Side-chain swaps in an antibody Fv against a helix-turn-helix regulator

The target is a helix-turn-helix transcriptional regulator from Betaproteobacteria, possibly a single domain of it.

Target sequence: METLTAAELLAALGHESRLSIFRLLVEAGPAGVTASAIGEGLGMAPATLSFHLAHLSRVGLIQGRKEGRFIRYATDYAAMDDLLAFLTRNCCQGSGDCLPRTRAADSIAKRRGSLQKTASRPGTPLTSETETP

Starting Fv, with VH and VL each numbered sequentially: VH: DVQLQESGPSLVKPSQTLSLTCSVTGDSIKDDVSSWIRKFPGNRLEYMGFVLSPRVIQYNPSLKSRISITRDTSKNQYYLDLNSVTTEDTATYYCANTNKDYWGQGTLVTVSA VL: DIVLTQSPATLSVTPGNSVSLSCRASQSISDNLHWYQQKSHESPRLLIKYATTLESGIPSRFSGSGSGTDFTLSINSVETEDFGMYFCQQKTESSRTFGGGTKLEIK

Backbone model:
Amino acid sequence: METLTAAELLAALGHESRLSIFRLLVEAGPAGVTASAIGEGLGMAPATLSFHLAHLSRVGLIQGRKEGRFIRYATDYAAMDDLLAFLTRNCCQGSGDCLPRTRAADSIAKRRGSLQKTASRPGTPLTSETETP
Amino acid sequence: DVQLQESGPSLVKPSQTLSLTCSVTGDSIKDDVSSWIRKFPGNRLEYMGFVLSPRVIQYNPSLKSRISITRDTSKNQYYLDLNSVTTEDTATYYCANTNKDYWGQGTLVTVSA
Amino acid sequence: DIVLTQSPATLSVTPGNSVSLSCRASQSISDNLHWYQQKSHESPRLLIKYATTLESGIPSRFSGSGSGTDFTLSINSVETEDFGMYFCQQKTESSRTFGGGTKLEIK
Repeated sequence: METLTAAELLAALGHESRLSIFRLLVEAGPAGVTASAIGEGLGMAPATLSFHLAHLSRVGLIQGRKEGRFIRYATDYAAMDDLLAFLTRNCCQGSGDCLPRTRAADSIAKRRGSLQKTASRPGTPLTSETETP
Repeated sequence: DVQLQESGPSLVKPSQTLSLTCSVTGDSIKDDVSSWIRKFPGNRLEYMGFVLSPRVIQYNPSLKSRISITRDTSKNQYYLDLNSVTTEDTATYYCANTNKDYWGQGTLVTVSA
Repeated sequence: DIVLTQSPATLSVTPGNSVSLSCRASQSISDNLHWYQQKSHESPRLLIKYATTLESGIPSRFSGSGSGTDFTLSINSVETEDFGMYFCQQKTESSRTFGGGTKLEIK
């Protein structure tokens, strides 16, 4: 990822409304959310929402899919991952040791899939598991 | 046609947990807003909260320490749990999809010793 | 912490006359104001969204106006099925609140 591209993505996220939309879509997952449901969830008027969705889509942070007369939006997780990687690459003179969460990620790479998830209760937003209630 | 129907106890004792179920037919609750609203005696409405996905949740700040809204998309149902109720929680409880303006008929819950 | 104040609390009207219901917000909410009707023994029904947009299936005798802090629901030529409670609502990312309601009753 080039610095100019990263700057464009960060500038798009540097707006309160666009950040709220992006965070909602990140949390909603890859299946995505219709424009009307995003607006209802954020209490955002349709014209304002459309303006910000167009900006986020143009820079490649989200993608829309037509479903009949509706558009469903989802985060571009690959673009998000690339941005995060750009921000953290070669940190700490290439060691990575100064990032506490990066140290947790390095530990996961050493431990092949022994992650314990706490069982989620319905109504507690505390896991990344796609659970029912 | 879309239908929402509340079910649960009509009488709850103080300090207990009020638990209600919303059963939805004719539309999927997946990837849409699932809300709870209540009407107090005296016709005051209060928006209690919604869930849009497992992690996209809004609770009324006055209820945030006591409220939980959860979903079971395989049953097309969602739930309200309100802990530590008092007589001030006596109200008619509605489930609703406020994105599409679909409402249940409401269920009266009385909190009384 | 947005408070919506509805006035009057009760409005008596003879069918065929026109009325206006007021909703005032404690701070500017732009056009983010919605109107609901609730008749006796019925669930609430959305009438107007975003201050002025009439919901599909709602009679054209209903209209909304205003922006910022002062909002009005107008009913031209009130019909007998219009009697009941009317609530304004605001929506934000962090909160959703209803006004105290106006009861529309037969004079």

All structures and binding effects here are computed, and none has been measured.

Will VH D31L let the binder engage the target more strongly? No, it is predicted to bind far less strongly than the parent, meaning the best design so far. D31, in CDR-H1, forms a salt bridge with R72 on a target strand. Leucine is similar in size but has no charge to offer the arginine, and the mutant cannot be placed on the target with confidence. Losing the charge pair is a plausible cause, and the parent stays.

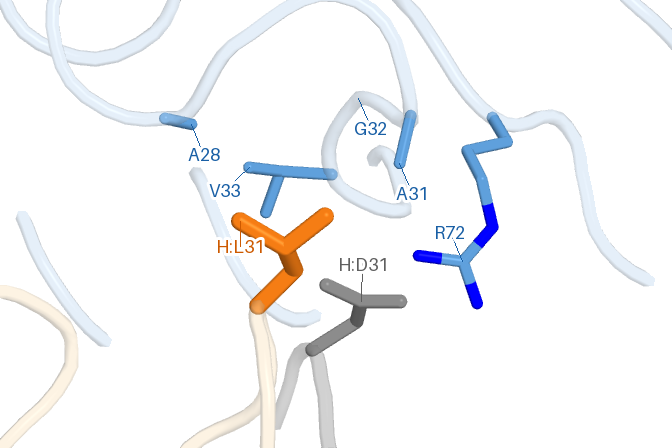
VH D31L near target V33 and R72, with the old side chain in gray, the new one in orange and target residues in blue. Each close-up shows one of several predicted models, with close polar atoms joined by dashes; the description keeps to bonds found in a majority of the models.

In what direction, if any, would VH N99K move predicted binding? Sharply downward. N99, in CDR-H3, hydrogen-bonds to target S36 and lies against S36 and E40. A lysine might seem a good partner for that glutamate, yet the mutant has no reliable binding position. The site probably suits a short, neutral amide better than a long, charged chain, especially as VL K91 and R96 already pair with E40. The swap is dropped.

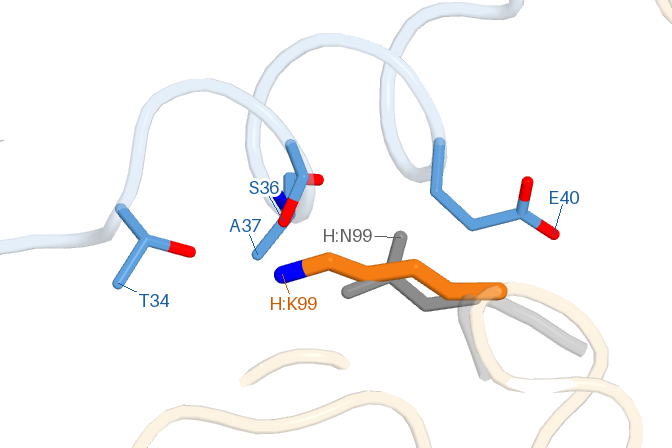
VH N99K laid onto the parent's pose, beside target S36, A37 and E40.

Does VH D31E affect how the binder binds the target? It seems to: predicted binding weakens greatly. Glutamate keeps the charge that D31 presents to target R72 and adds just one methylene, but the model no longer settles on a complex. Taken with the leucine mutant, this suggests that the position needs both a negative charge and the short reach of aspartate. D31 remains.

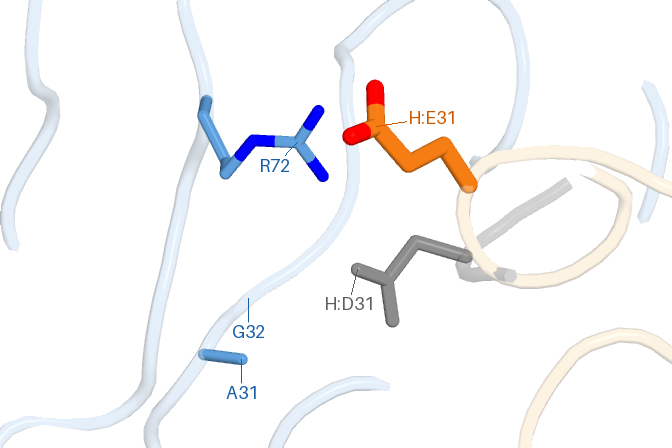
VH D31E laid onto the parent's pose, near target A31, G32 and R72.

Is VL Y50V expected to make the binder hold the target more tightly? No, much less tightly. Y50, in CDR-L2, rests against the target loop residues M44 and A45 and the following P46, and hydrogen-bonds to the M44 backbone. With valine, the docking becomes uncertain. A small branched side chain probably cannot cover the surface that a broad ring does, so the parent keeps its tyrosine.

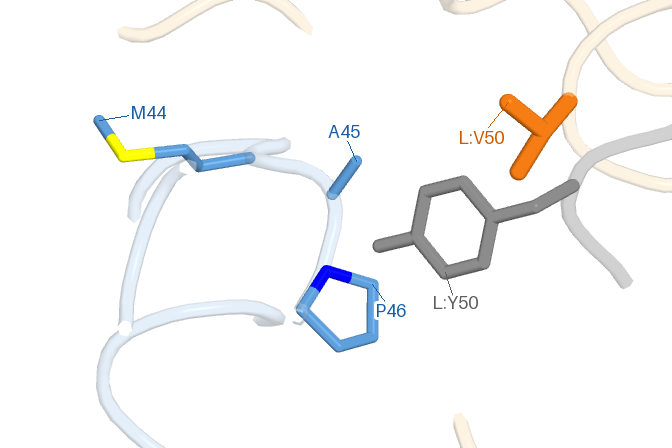
VL Y50V beside target M44, A45 and P46.

Which way, if at all, would VH V56F shift predicted binding? Upward. V56, in CDR-H2, touches L24, E27 and A28 on a target helix. Phenylalanine keeps L24 and trades the others for G41 and L42, while VH L52 loses contact with target V33. The ring may help in this setting by spanning the nonpolar surface between the two target leucines. This mutant becomes the parent.

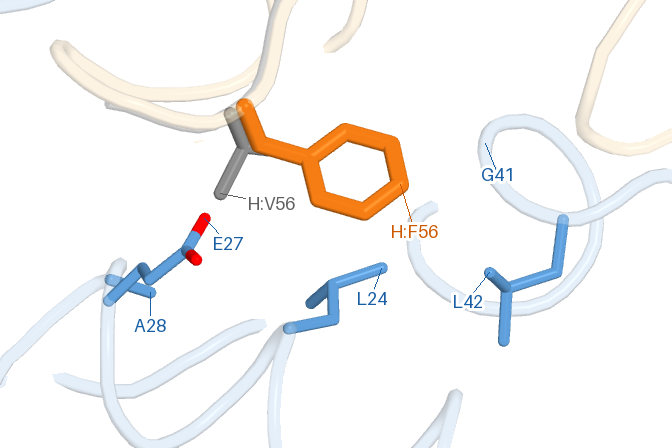
VH V56F among target L24, E27, A28, G41 and L42.

Does VH Q58R make a difference to binding? It seems to: predicted binding improves. Q58, also in CDR-H2, has no lasting contact with the target, whereas the longer, positively charged arginine forms a salt bridge with target E27. That new pair is the likely source of the gain. Alongside it, VH F56 moves off target G41 and L42 and onto E27, and VL E93 loses its hydrogen bond to target S20. R58 is carried forward.

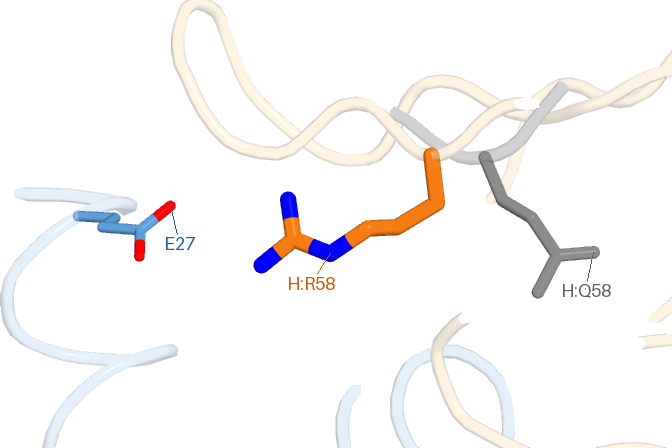
VH Q58R with target E27.

Will VH F56V, a return to the original residue, strengthen predicted binding? Yes, it will. The phenylalanine lies against target L24 and E27, and the valine against E27 and A28. The binder shifts, so that VH L52 reaches target A37 and VH S53 leaves A28. Why would opposite swaps both help? The background has changed: with R58 present, the ring has already lost the G41 and L42 contacts that may have made it useful, and a smaller residue may fit better beside the new salt bridge. The new parent differs from the start only by VH Q58R.

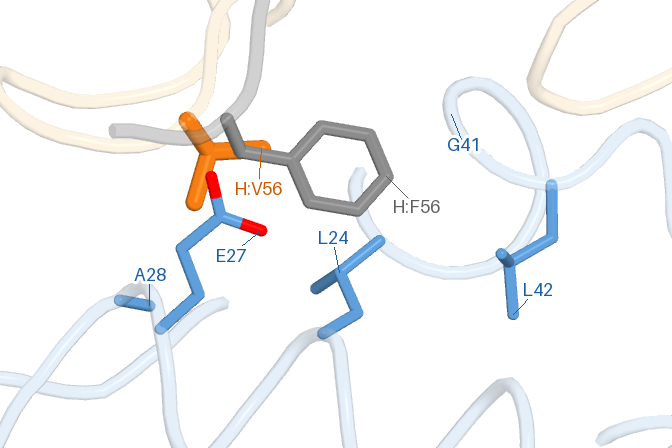
VH F56V with target L24, E27, A28, G41 and L42.

In what direction, if any, would VL I29V move predicted binding? In neither; it stays about where it is. This CDR-L1 position makes no steady contact with the target as isoleucine or as valine. Elsewhere, VH D31 picks up target T34 and VH L52 lets go of target A37, with no clear net effect. The parent is unchanged.

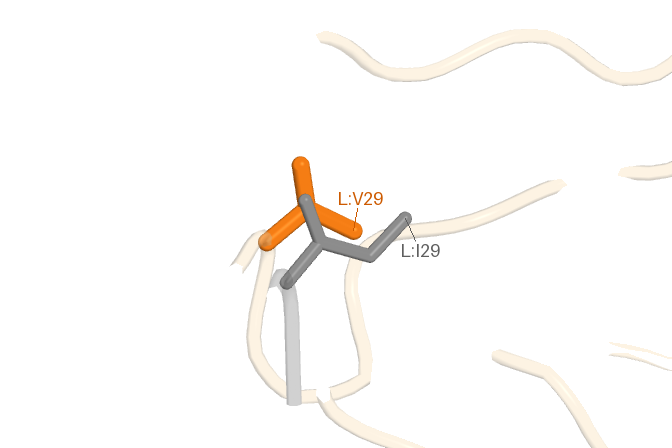
VL I29V, with no target residue near enough to be drawn.

Do VH L52W and VL K91A/E93L together affect binding? They seem to: predicted binding weakens greatly. In the parent, VH L52 sits against target L24, V33 and A37, while in CDR-L3, K91 forms a salt bridge with target E40 and E93 touches target L42. The mutant yields no trustworthy complex. Tryptophan could crowd its site, alanine cannot make the salt bridge, and leucine removes another charge, but the blame cannot be assigned to any one swap. None is kept.

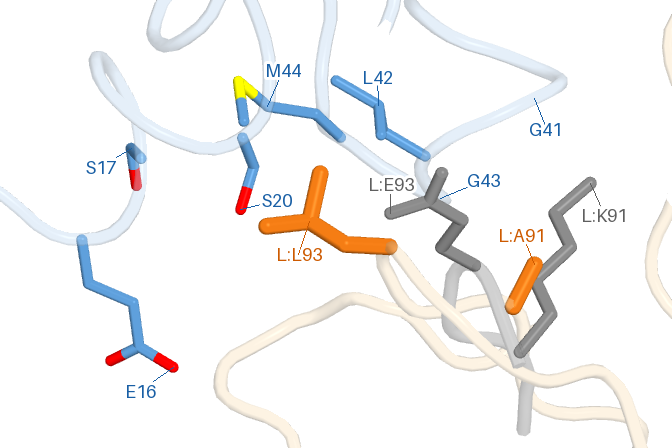
VL K91A/E93L laid onto the parent's pose, near target S20, G41, L42 and G43.

Will VH S34W/L52V with VL Y50W let the binder engage the target more strongly? Yes, more strongly, by prediction. VH position 34 has no steady target contact before or after. VH V52 keeps target A37 but gives up L24 and V33. VL W50 loses the tyrosine's hydrogen bond to the target M44 backbone, retains G43, M44 and A45, and extends to P46. The binder also shifts, and VH R55 gains a hydrogen bond to the target A28 backbone.

Set beside the earlier valine at VL 50, this suggests that a broad aromatic face matters more there than the tyrosine hydroxyl. Still, no single swap can take the credit, and they all pass into the new parent together.

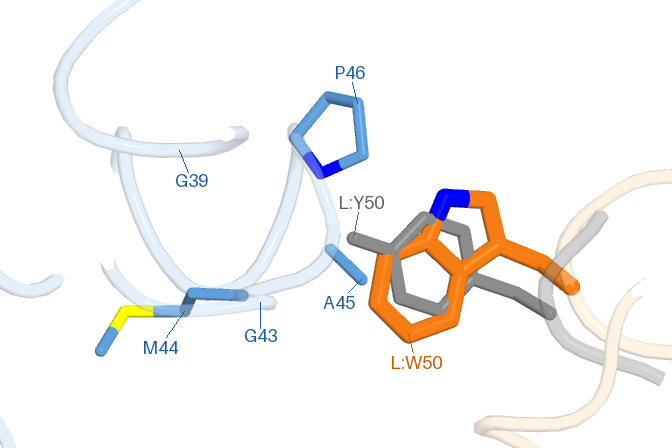
VL Y50W against target G43, M44, A45 and P46.

Which way, if at all, would VH I57T move predicted binding? Downward. I57, in CDR-H2, only grazes target E27, and threonine makes no steady contact. The larger changes are next door: the binder shifts, VH V52 leaves target A37, and VH R55 loses its hold on target A28, hydrogen bond included. The isoleucine may help keep the loop in position in a way the smaller, more polar threonine does not. I57 stays.

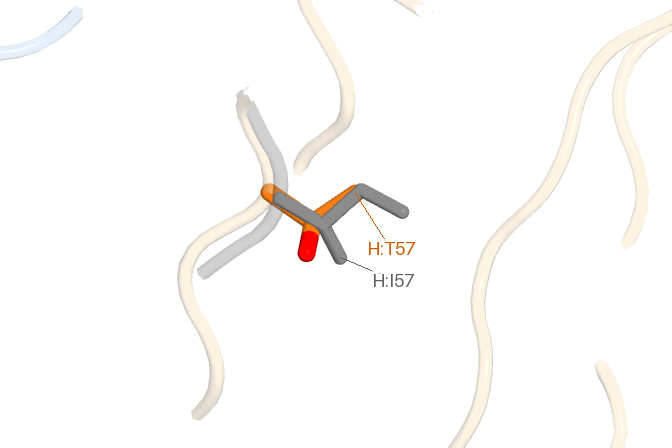
VH I57T, with no target residue close enough to appear.

Does VH T98S change how well the binder binds? It doesn't appear to in the prediction. T98, in CDR-H3, hydrogen-bonds to target E40. Serine keeps a hydroxyl but only brushes that residue, while VH N99 gains a hydrogen bond to the target S36 backbone. The changes may offset each other, or the original bond may count for little. The parent keeps T98.

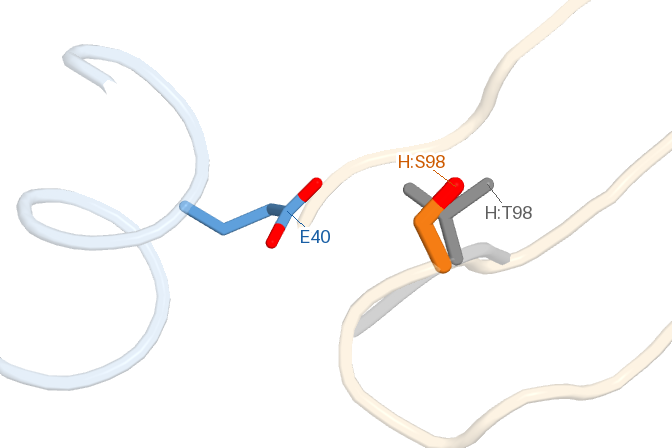
VH T98S beside target E40.

Is VH T98V expected to give stronger binding? No, binding is about as strong. Valine has much the shape of threonine without the hydroxyl, so it rests against target E40 with no hydrogen bond, and VL K91 adds close contact with the same glutamate. Both swaps at this position suggest that the bond is dispensable, perhaps because the VL salt bridges already satisfy E40. Again the parent stays.

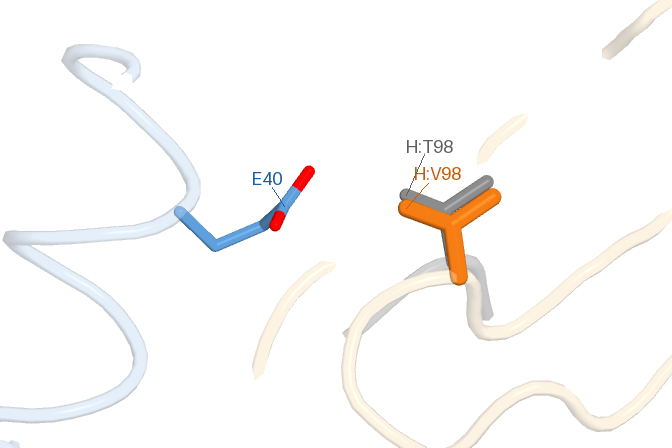
VH T98V beside target E40.

In what direction, if any, would VH D31I/D32L with VL T92I move predicted binding? Steeply downward. VH D31 supplies the salt bridge to target R72, VH D32 just reaches target A37, and VL T92 skims target G41, L42 and G43. With all three made hydrophobic, no dependable binding position emerges. Losing D31 could be enough, given the earlier single swaps there, so this says little about the other two positions. The mutant is dropped.

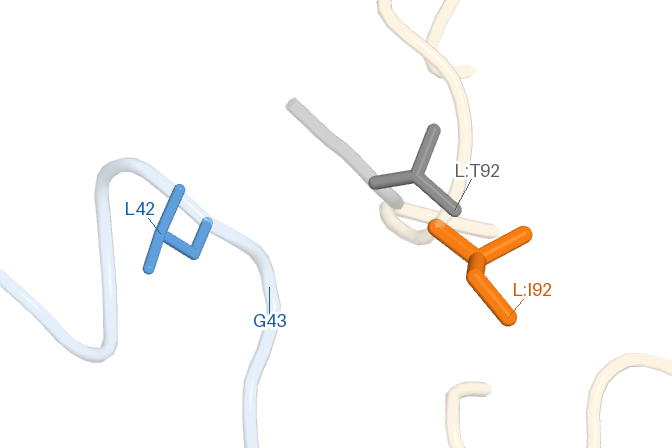
VL T92I laid onto the parent's pose, next to target L42 and G43.

The best design overall carries VH S34W/L52V/Q58R and VL Y50W. It is predicted to bind far better than the starting Fv, and its interface is modelled with confidence.

Final sequence: VH: DVQLQESGPSLVKPSQTLSLTCSVTGDSIKDDVWSWIRKFPGNRLEYMGFVVSPRVIRYNPSLKSRISITRDTSKNQYYLDLNSVTTEDTATYYCANTNKDYWGQGTLVTVSA VL: DIVLTQSPATLSVTPGNSVSLSCRASQSISDNLHWYQQKSHESPRLLIKWATTLESGIPSRFSGSGSGTDFTLSINSVETEDFGMYFCQQKTESSRTFGGGTKLEIK

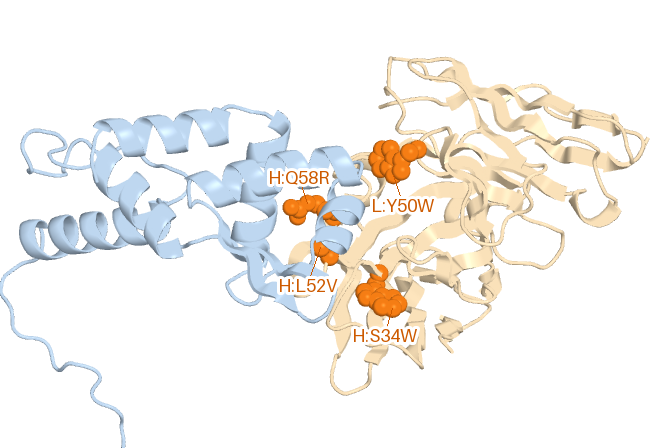
The whole final complex, with the target in pale blue, the binder in pale orange and the side chains that differ from the start as orange spheres.

What does this target want from a binder? The predictions favor well-placed polar partners: aspartate at VH 31 for target R72, arginine at VH 58 for target E27, and asparagine at VH 99 for target S36. Target E40 pairs with VL K91 and R96, and R96 and E93 also hydrogen-bond to the target backbone from E40 to L42, though none of these VL residues is tested alone. Nearby, VH 98 accepts threonine, serine or valine.

The predictions also favor a large aromatic side chain at VL 50 over the target stretch from G43 to P46, and valine at VH 56 once R58 is present. Isoleucine at VH 57 appears to support VH V52 against target A37 and VH R55 against target A28. They argue against lengthening or neutralizing VH D31, putting lysine at VH 99, shrinking VL 50 to valine, placing threonine at VH 57, and combining VH L52W with VL K91A/E93L.